Student: The target is a thermonuclease family protein from Neisseriaceae, and the binder is a nanobody, numbered sequentially along its chain.

Target sequence: MWRYVLAIFWLCAYFSAPATAAPSGSLKDTRLNCRVVGISDGDTITCLAAATPHRIRLAGIDAPESKQAYGRRAKQALSQYIYRRNVYIRISDTDRYGRLVGTVYLDGSDINRQMIAAGWAWAYRRYAGADYINAEATARRQKRGLWQDANPVYPQDFRHQRPE

Starting nanobody: EVQLVESGGGLVQPGGSLRLSCTTSTSLGNILRMGWYRQAPGKQRELVASISLGGNTYYADSMKGRFTISRDNARNTVFLEMNNLTTEDTAVYYCNARVLIGGTTIPDYWGQGTQVTVSS

The two are predicted to dock like this:
């Protein structure tokens, strides 16, 4: 009786998976979990993660400057929303001074958008999506927050009138 | 662990040019900011240039527009183009990356350095 030896040739083809396409200029969402320990103004906070404080610039919005009309009100509104709360930050960029640029979420709610919707910030049109622009338009129509002013000054224009 | 592999250093005459490369073991989309630092003998390490996840660049004032940082996301590589080099540019050049780990920690990673020597 012949013993049949099935030689199974394992072709170990090292299949080179196609290189994963890196996003071209698009930011990856990177989530930082932290507790808000400081509010600097209506679009800048300090958030503590693993004993390290991080400065966060709220992406896509521009709040009145600290010395600008409504600046203190915008800061107070942001503080009422998130001060001493645990949030997560969807990081979209950084600057050279170590600020993280991102979207602040509290319990699933977009706080950057809430600042616009309540009338405490402009949509920063260069970087803001349609949702933020529409939230601003609604806040303007309903005369919320800073939109009670007939002629509110855009923060970039205020900065140019008052050199540092 | 993120590994940074530098290349492109070497000997160049004054007025010459070099391009440094830093290739990362992870996608650049996972890196919040990359930078080039240098350290000349007897001096402190200093920032030369950096580029953010969003593509925003910074240059130290002493570079006076001679250096350009750029990135190639497809190759996980950051470049430093160095032009009009002088002997004062002689240093070890280090690649650095700031990376978010575990949703809470933002450590810095460093390459081993590449020597740039500018001499006649």

How does this design sit?

Tutor: The structures here are modeled, so every effect on binding is a prediction, not a measurement. The nanobody's CDR1 and CDR2 meet the target strand and loop running from Ile91 to Arg96, with binder Ser52, Gly54 and Asn56 all hydrogen bonding to target Asp93. CDR3 lies against the target's Thr30 to Asn33 stretch and reaches its His54 and Leu100.

Student: What does G54Y do? This CDR2 glycine bonds to target Asp93 through its backbone.

Tutor: Predicted binding is much weaker, and the model cannot place the binder reliably. A large aromatic ring may be hard to fit beside that backbone bond.

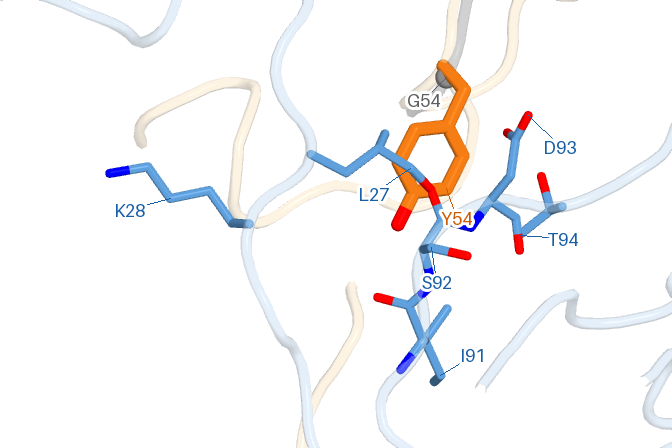
Close-up of G54Y with target Ile91, Ser92, Asp93 and Thr94, showing the old side chain in gray, the new one in orange and the target in blue. These views use one predicted model apiece and draw its polar contacts as dashes; some don't hold up in repeat predictions, and the text doesn't count them.

Student: And G54T+L100R+T104Q? Besides that glycine, it changes CDR3's Leu100, which rests on target Thr30, Arg31 and Leu32, and Thr104, which grazes target Leu32, Asn33, Ala49 and Ala50.

Tutor: This mutant is predicted to bind far worse, with no dependable pose. Swapping a packed leucine for a positive charge near target Arg31 could be costly, but the mutations cannot be judged separately.

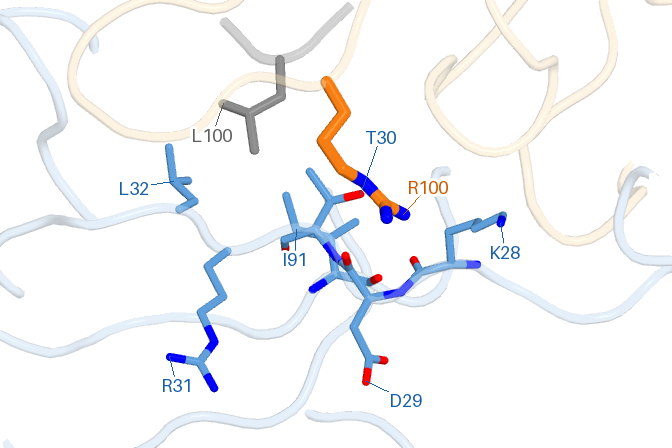
L100R with target Asp29, Thr30, Arg31 and Leu32.

Student: In CDR3, Arg98 only brushes target Gly98 and Leu100. What about R98E?

Tutor: It is predicted to be strongly deleterious, and no clear binding mode emerges. Such light contacts do not explain the loss. Perhaps the arginine supports the shape of CDR3, or a negative charge is unwelcome here.

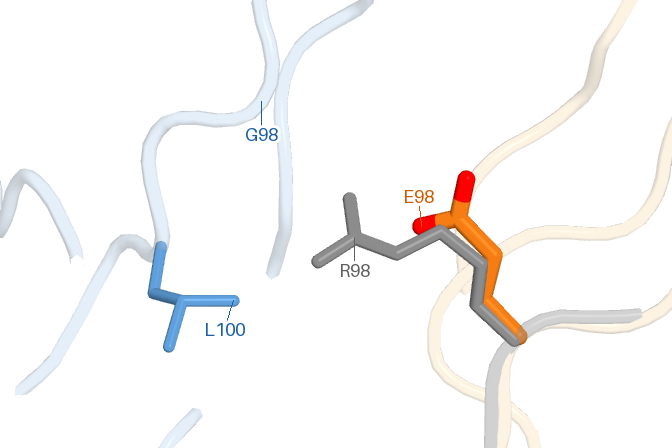
R98E with target Gly98 and Leu100.

Student: How does G29P fare? That CDR1 glycine skims target Lys28 and Thr30.

Tutor: The mutation is predicted to be neutral, so the starting design remains the best so far. Pro29 makes no lasting contact with the target. The position seems peripheral enough to accept even a rigid residue.

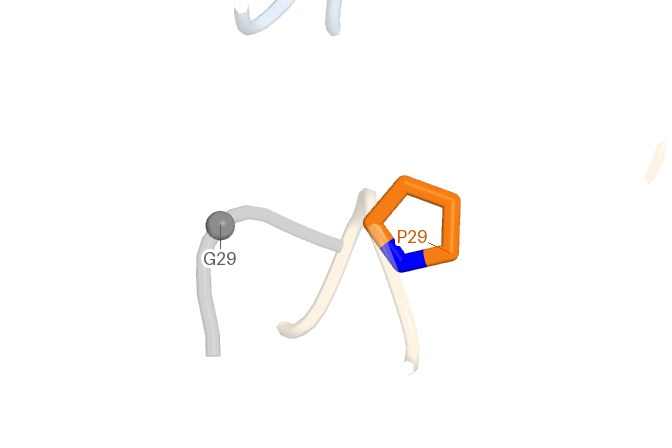
Close-up of G29P, with no target residue near enough to be drawn.

Student: What of L53D+N56H+T104L? In CDR2, Leu53 lightly touches target Lys28, Ser92 and Asp93, and Asn56 hydrogen bonds to Asp93. Thr104 has the faint contacts described earlier.

Tutor: Predicted binding is weaker, and the nanobody sits in a different pose. Its Asp53 forms a salt bridge with target Arg113, its Leu104 lies against target Arg73, Gln76 and Trp120, and its His56 has no consistent partner. Those new contacts belong to another arrangement, so they say little about the original site. Adding an acid near target Asp93 while removing a hydrogen bond to it may have disfavored that site.

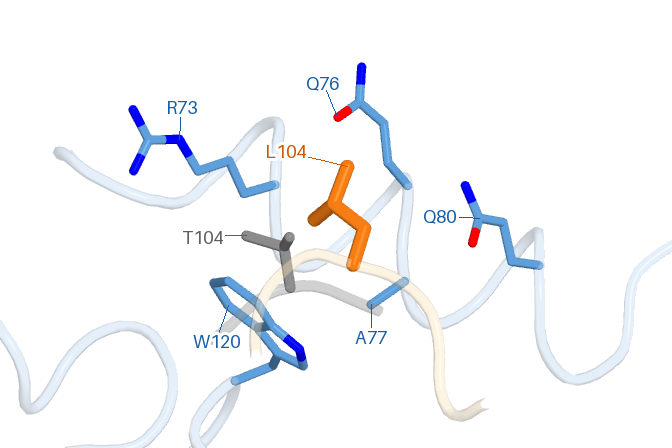
T104L with target Arg73, Gln76 and Trp120.

Student: Suppose the same leucine, beside target Asp93, changes alone, as L53E.

Tutor: That is predicted to weaken binding sharply, leaving the pose uncertain. As with aspartate, repulsion from the target's carboxylate is a plausible cause, as is losing the leucine's nonpolar surface.

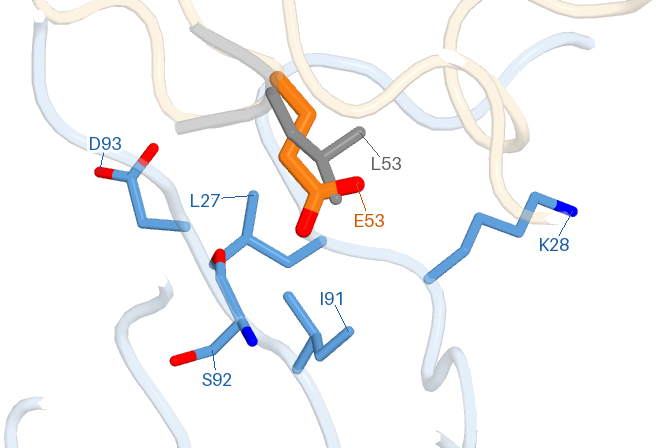
L53E with target Lys28, Ile91, Ser92 and Asp93.

Student: Gly103 in CDR3 makes a backbone-to-backbone hydrogen bond with target Asn33. What happens with G103R?

Tutor: The mutant is predicted to bind more tightly and becomes the best design so far. Arg103 keeps the backbone bond and lays its side chain against target Arg31. Like charges are now close together, but arginines can stack, and the added packing probably outweighs the repulsion.

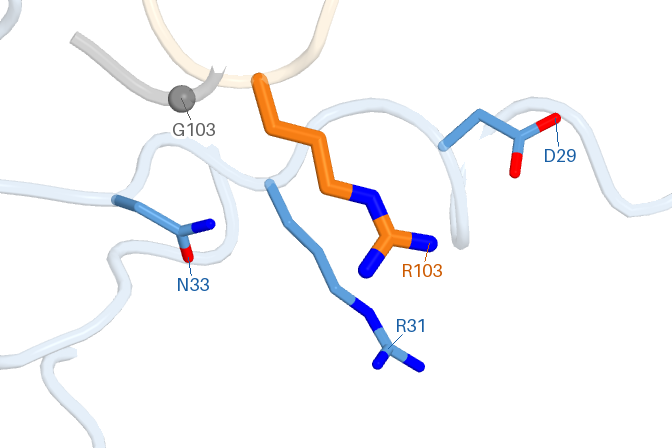
G103R with target Asp29, Arg31 and Asn33.

Student: From that design, what does L53N+R103Y+T104L give? Leu53 now has a backbone bond to target Asp93, Arg103 lies on target Arg31, and Thr104 just reaches target Leu32, Ala49 and Ala50.

Tutor: Predicted binding is far weaker, without a trustworthy pose. The mutant gives up the helpful arginine and again puts a polar residue at 53. Either could matter, as could the leucine at 104.

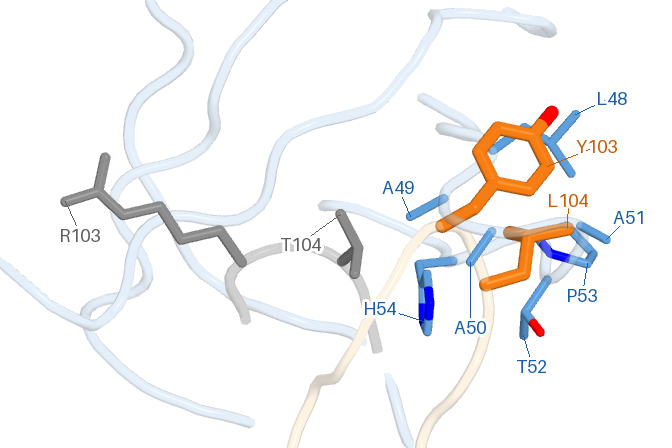
R103Y+T104L with target Ala49, Ala50 and His54.

Student: The binder's own Leu32, in CDR1, sits against target Ile91 and bonds to target Thr94 through its backbone. How about L32F?

Tutor: It is predicted to bind much more weakly, and the model settles on no convincing complex. Phenylalanine is also hydrophobic, so the likelier problem is fitting a broad, rigid ring against the target strand.

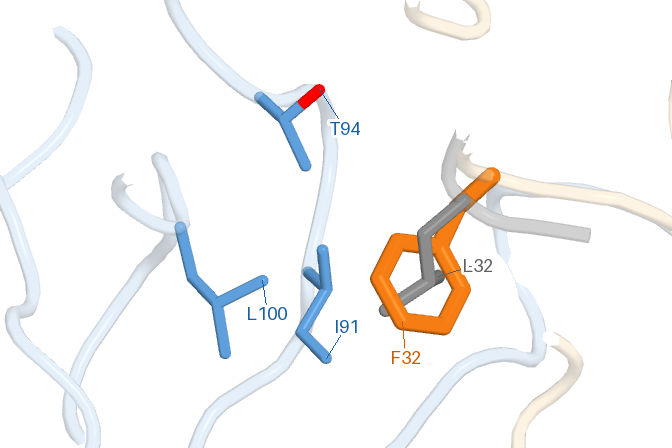
L32F with target Ile91, Thr94 and Leu100.

Student: And G29I+L100I+R103T? Binder Gly29 grazes target Thr30, binder Leu100 covers target Thr30, Arg31 and Leu32, and Arg103 contacts target Arg31 and Asn33.

Tutor: The combination is predicted to be deleterious, and the pose shifts. Ile29 brushes target Lys28, while Ile100 keeps target Thr30 and Leu32 but loses Arg31. Thr103 still touches Arg31, keeps the backbone bond and adds a hydrogen bond to Asn33. That addition evidently falls short, perhaps because the CDR3 side chains together cover the surface less well.

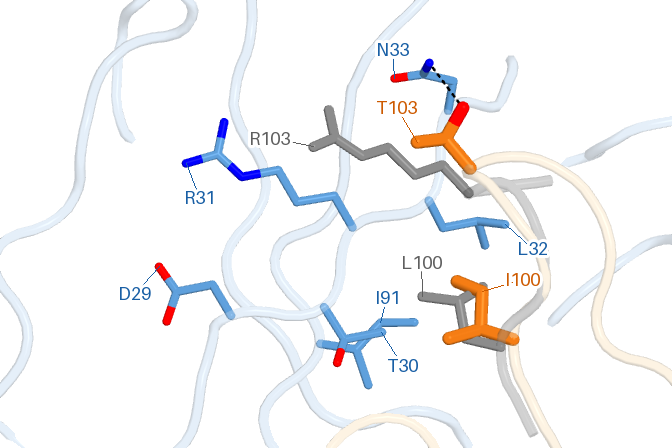
L100I+R103T with the target stretch from Asp29 to Asn33.

Student: What if that CDR3 leucine, on target Thr30 to Leu32, is the only change, in L100Q?

Tutor: Predicted binding is much weaker, and the binder's placement becomes unreliable. Glutamine is similar in size but polar, which suggests that this patch favors a nonpolar partner.

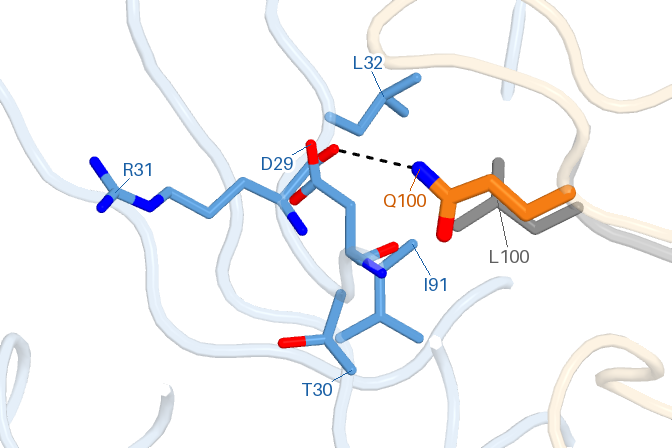
L100Q with target Thr30, Arg31, Leu32 and Ile91.

Student: What does G29K do to the glycine that skims target Thr30?

Tutor: Predicted binding is essentially unchanged, so the G103R mutant stays the best design so far. Lys29 comes near the like charge of target Lys28 at no evident cost, probably because flexible side chains at the edge can turn toward water.

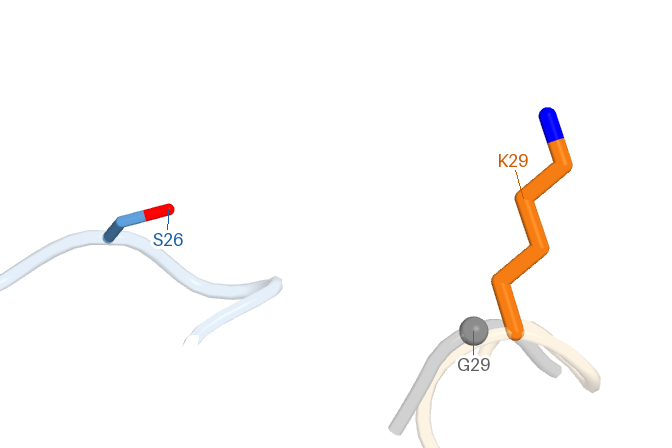
G29K with target Ser26.

Student: How about N30I+L32D+R103H? In CDR1, Asn30 lightly touches target Asp29, and Leu32 meets target Ile91 and Thr94. Arg103 rests on target Arg31.

Tutor: This mutant is predicted to bind far worse, with no well-defined pose. Pressing an aspartate against the nonpolar target Ile91 could be expensive, and the arginine's packing is given up too, though no single mutation can be blamed.

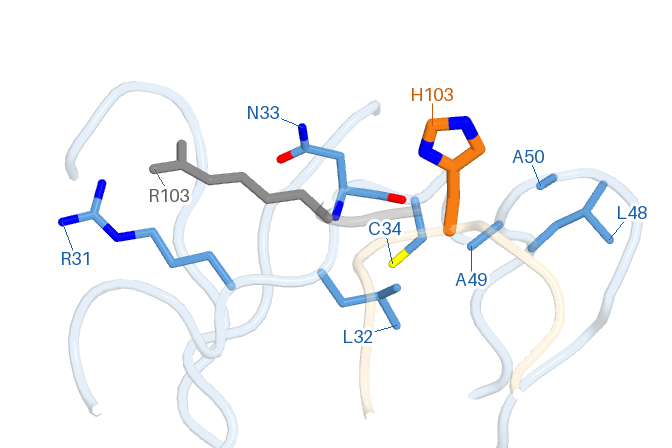
R103H with target Arg31, Leu32 and Asn33.

Student: In the best design so far, CDR1's Arg33 hydrogen bonds to target Thr94, including its backbone. What follows from R33H?

Tutor: It is predicted to strengthen binding and is carried forward along with G103R. His33 retains a bond to target Thr94, nestles against Thr94, Arg96, Tyr97 and Gly98, and bonds to the backbone of Asp95, Arg96 and Gly98. Elsewhere, the binder's framework Leu47 now meets target Tyr97, its Ser50 bonds to the backbone of target Arg96, and its Ser52 settles on target Thr94. The compact polar ring probably lets this target loop come closer than a long arginine does.

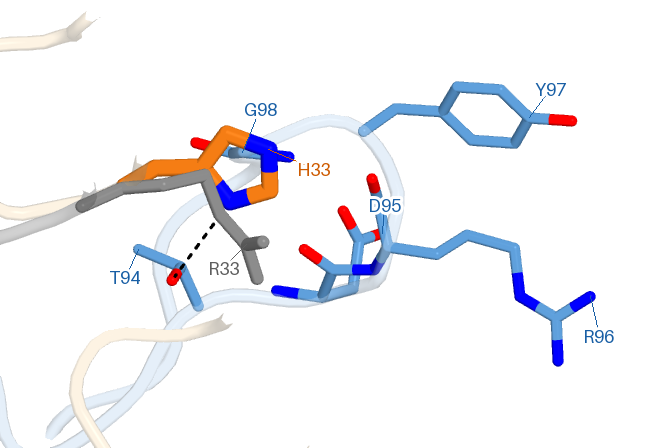
R33H with the target loop from Thr94 to Gly98.

Student: And L32I+G54I+N56R? Binder Leu32 contacts target Ile91 and Thr94, while Gly54 and Asn56 both hydrogen bond to target Asp93.

Tutor: Predicted binding is stronger, making this the best design so far. Ile32 keeps the backbone bond to target Thr94 and packs there instead of on Ile91. Ile54 keeps its backbone bond to Asp93 and adds side-chain contact with it. Arg56 forms a salt bridge with Asp93, and both bonds to and leans on target Tyr127. Binder Ser52 loses its packing on Thr94. The charge pairing is an appealing explanation, but the gain belongs to the mutations as a group. Position 54 clearly need not be glycine, so tyrosine's trouble may have been its size or shape.

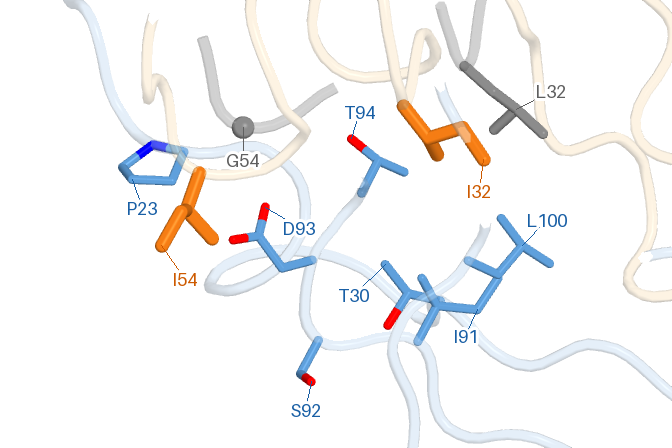
L32I+G54I with target Ile91, Ser92, Asp93 and Thr94.

Student: Which design is best overall?

Tutor: That last one, carrying L32I+R33H+G54I+N56R+G103R. It is predicted to bind far better than the start, and its interface is modeled with confidence.

Final nanobody: EVQLVESGGGLVQPGGSLRLSCTTSTSLGNIIHMGWYRQAPGKQRELVASISLIGRTYYADSMKGRFTISRDNARNTVFLEMNNLTTEDTAVYYCNARVLIGRTTIPDYWGQGTQVTVSS

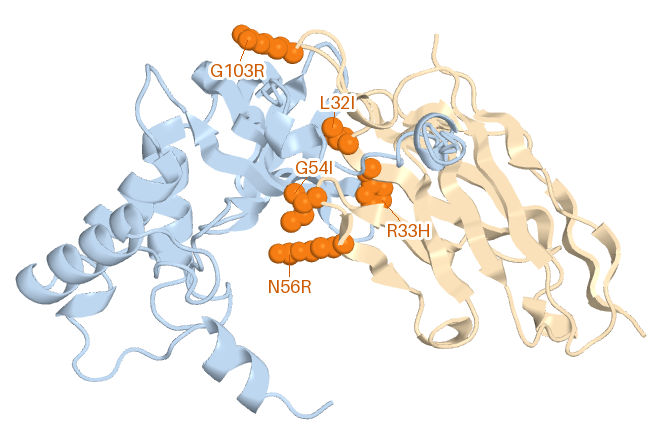
The whole final complex, with the target in pale blue, the binder in pale orange and the side chains that differ from the start as orange spheres.

Student: So what does this target want from a binder?

Tutor: The predictions favor a close fit along the target's Ile91 to Gly98 segment. Binder position 33 does well with a compact polar ring that bonds to the loop's backbone. Aliphatic residues suit 32, 53 and 54, adding packing while their backbones bond to target Asp93 or Thr94, and a positive side chain at 56 complements Asp93.

In CDR3, they favor leucine at 100, against target Thr30, and arginine at 103, which lies on target Arg31, keeps the backbone bond to Asn33 and, in the final model, forms a salt bridge with Asp29. Binder Arg98 is also worth keeping, and ends up bonding to target His54 and the backbone of target Gly98. Position 29 tolerates proline or lysine without gain. The predictions argue against aromatic rings at 32 and 54, acids at 53 and 98, and polar replacements for the leucine at 100.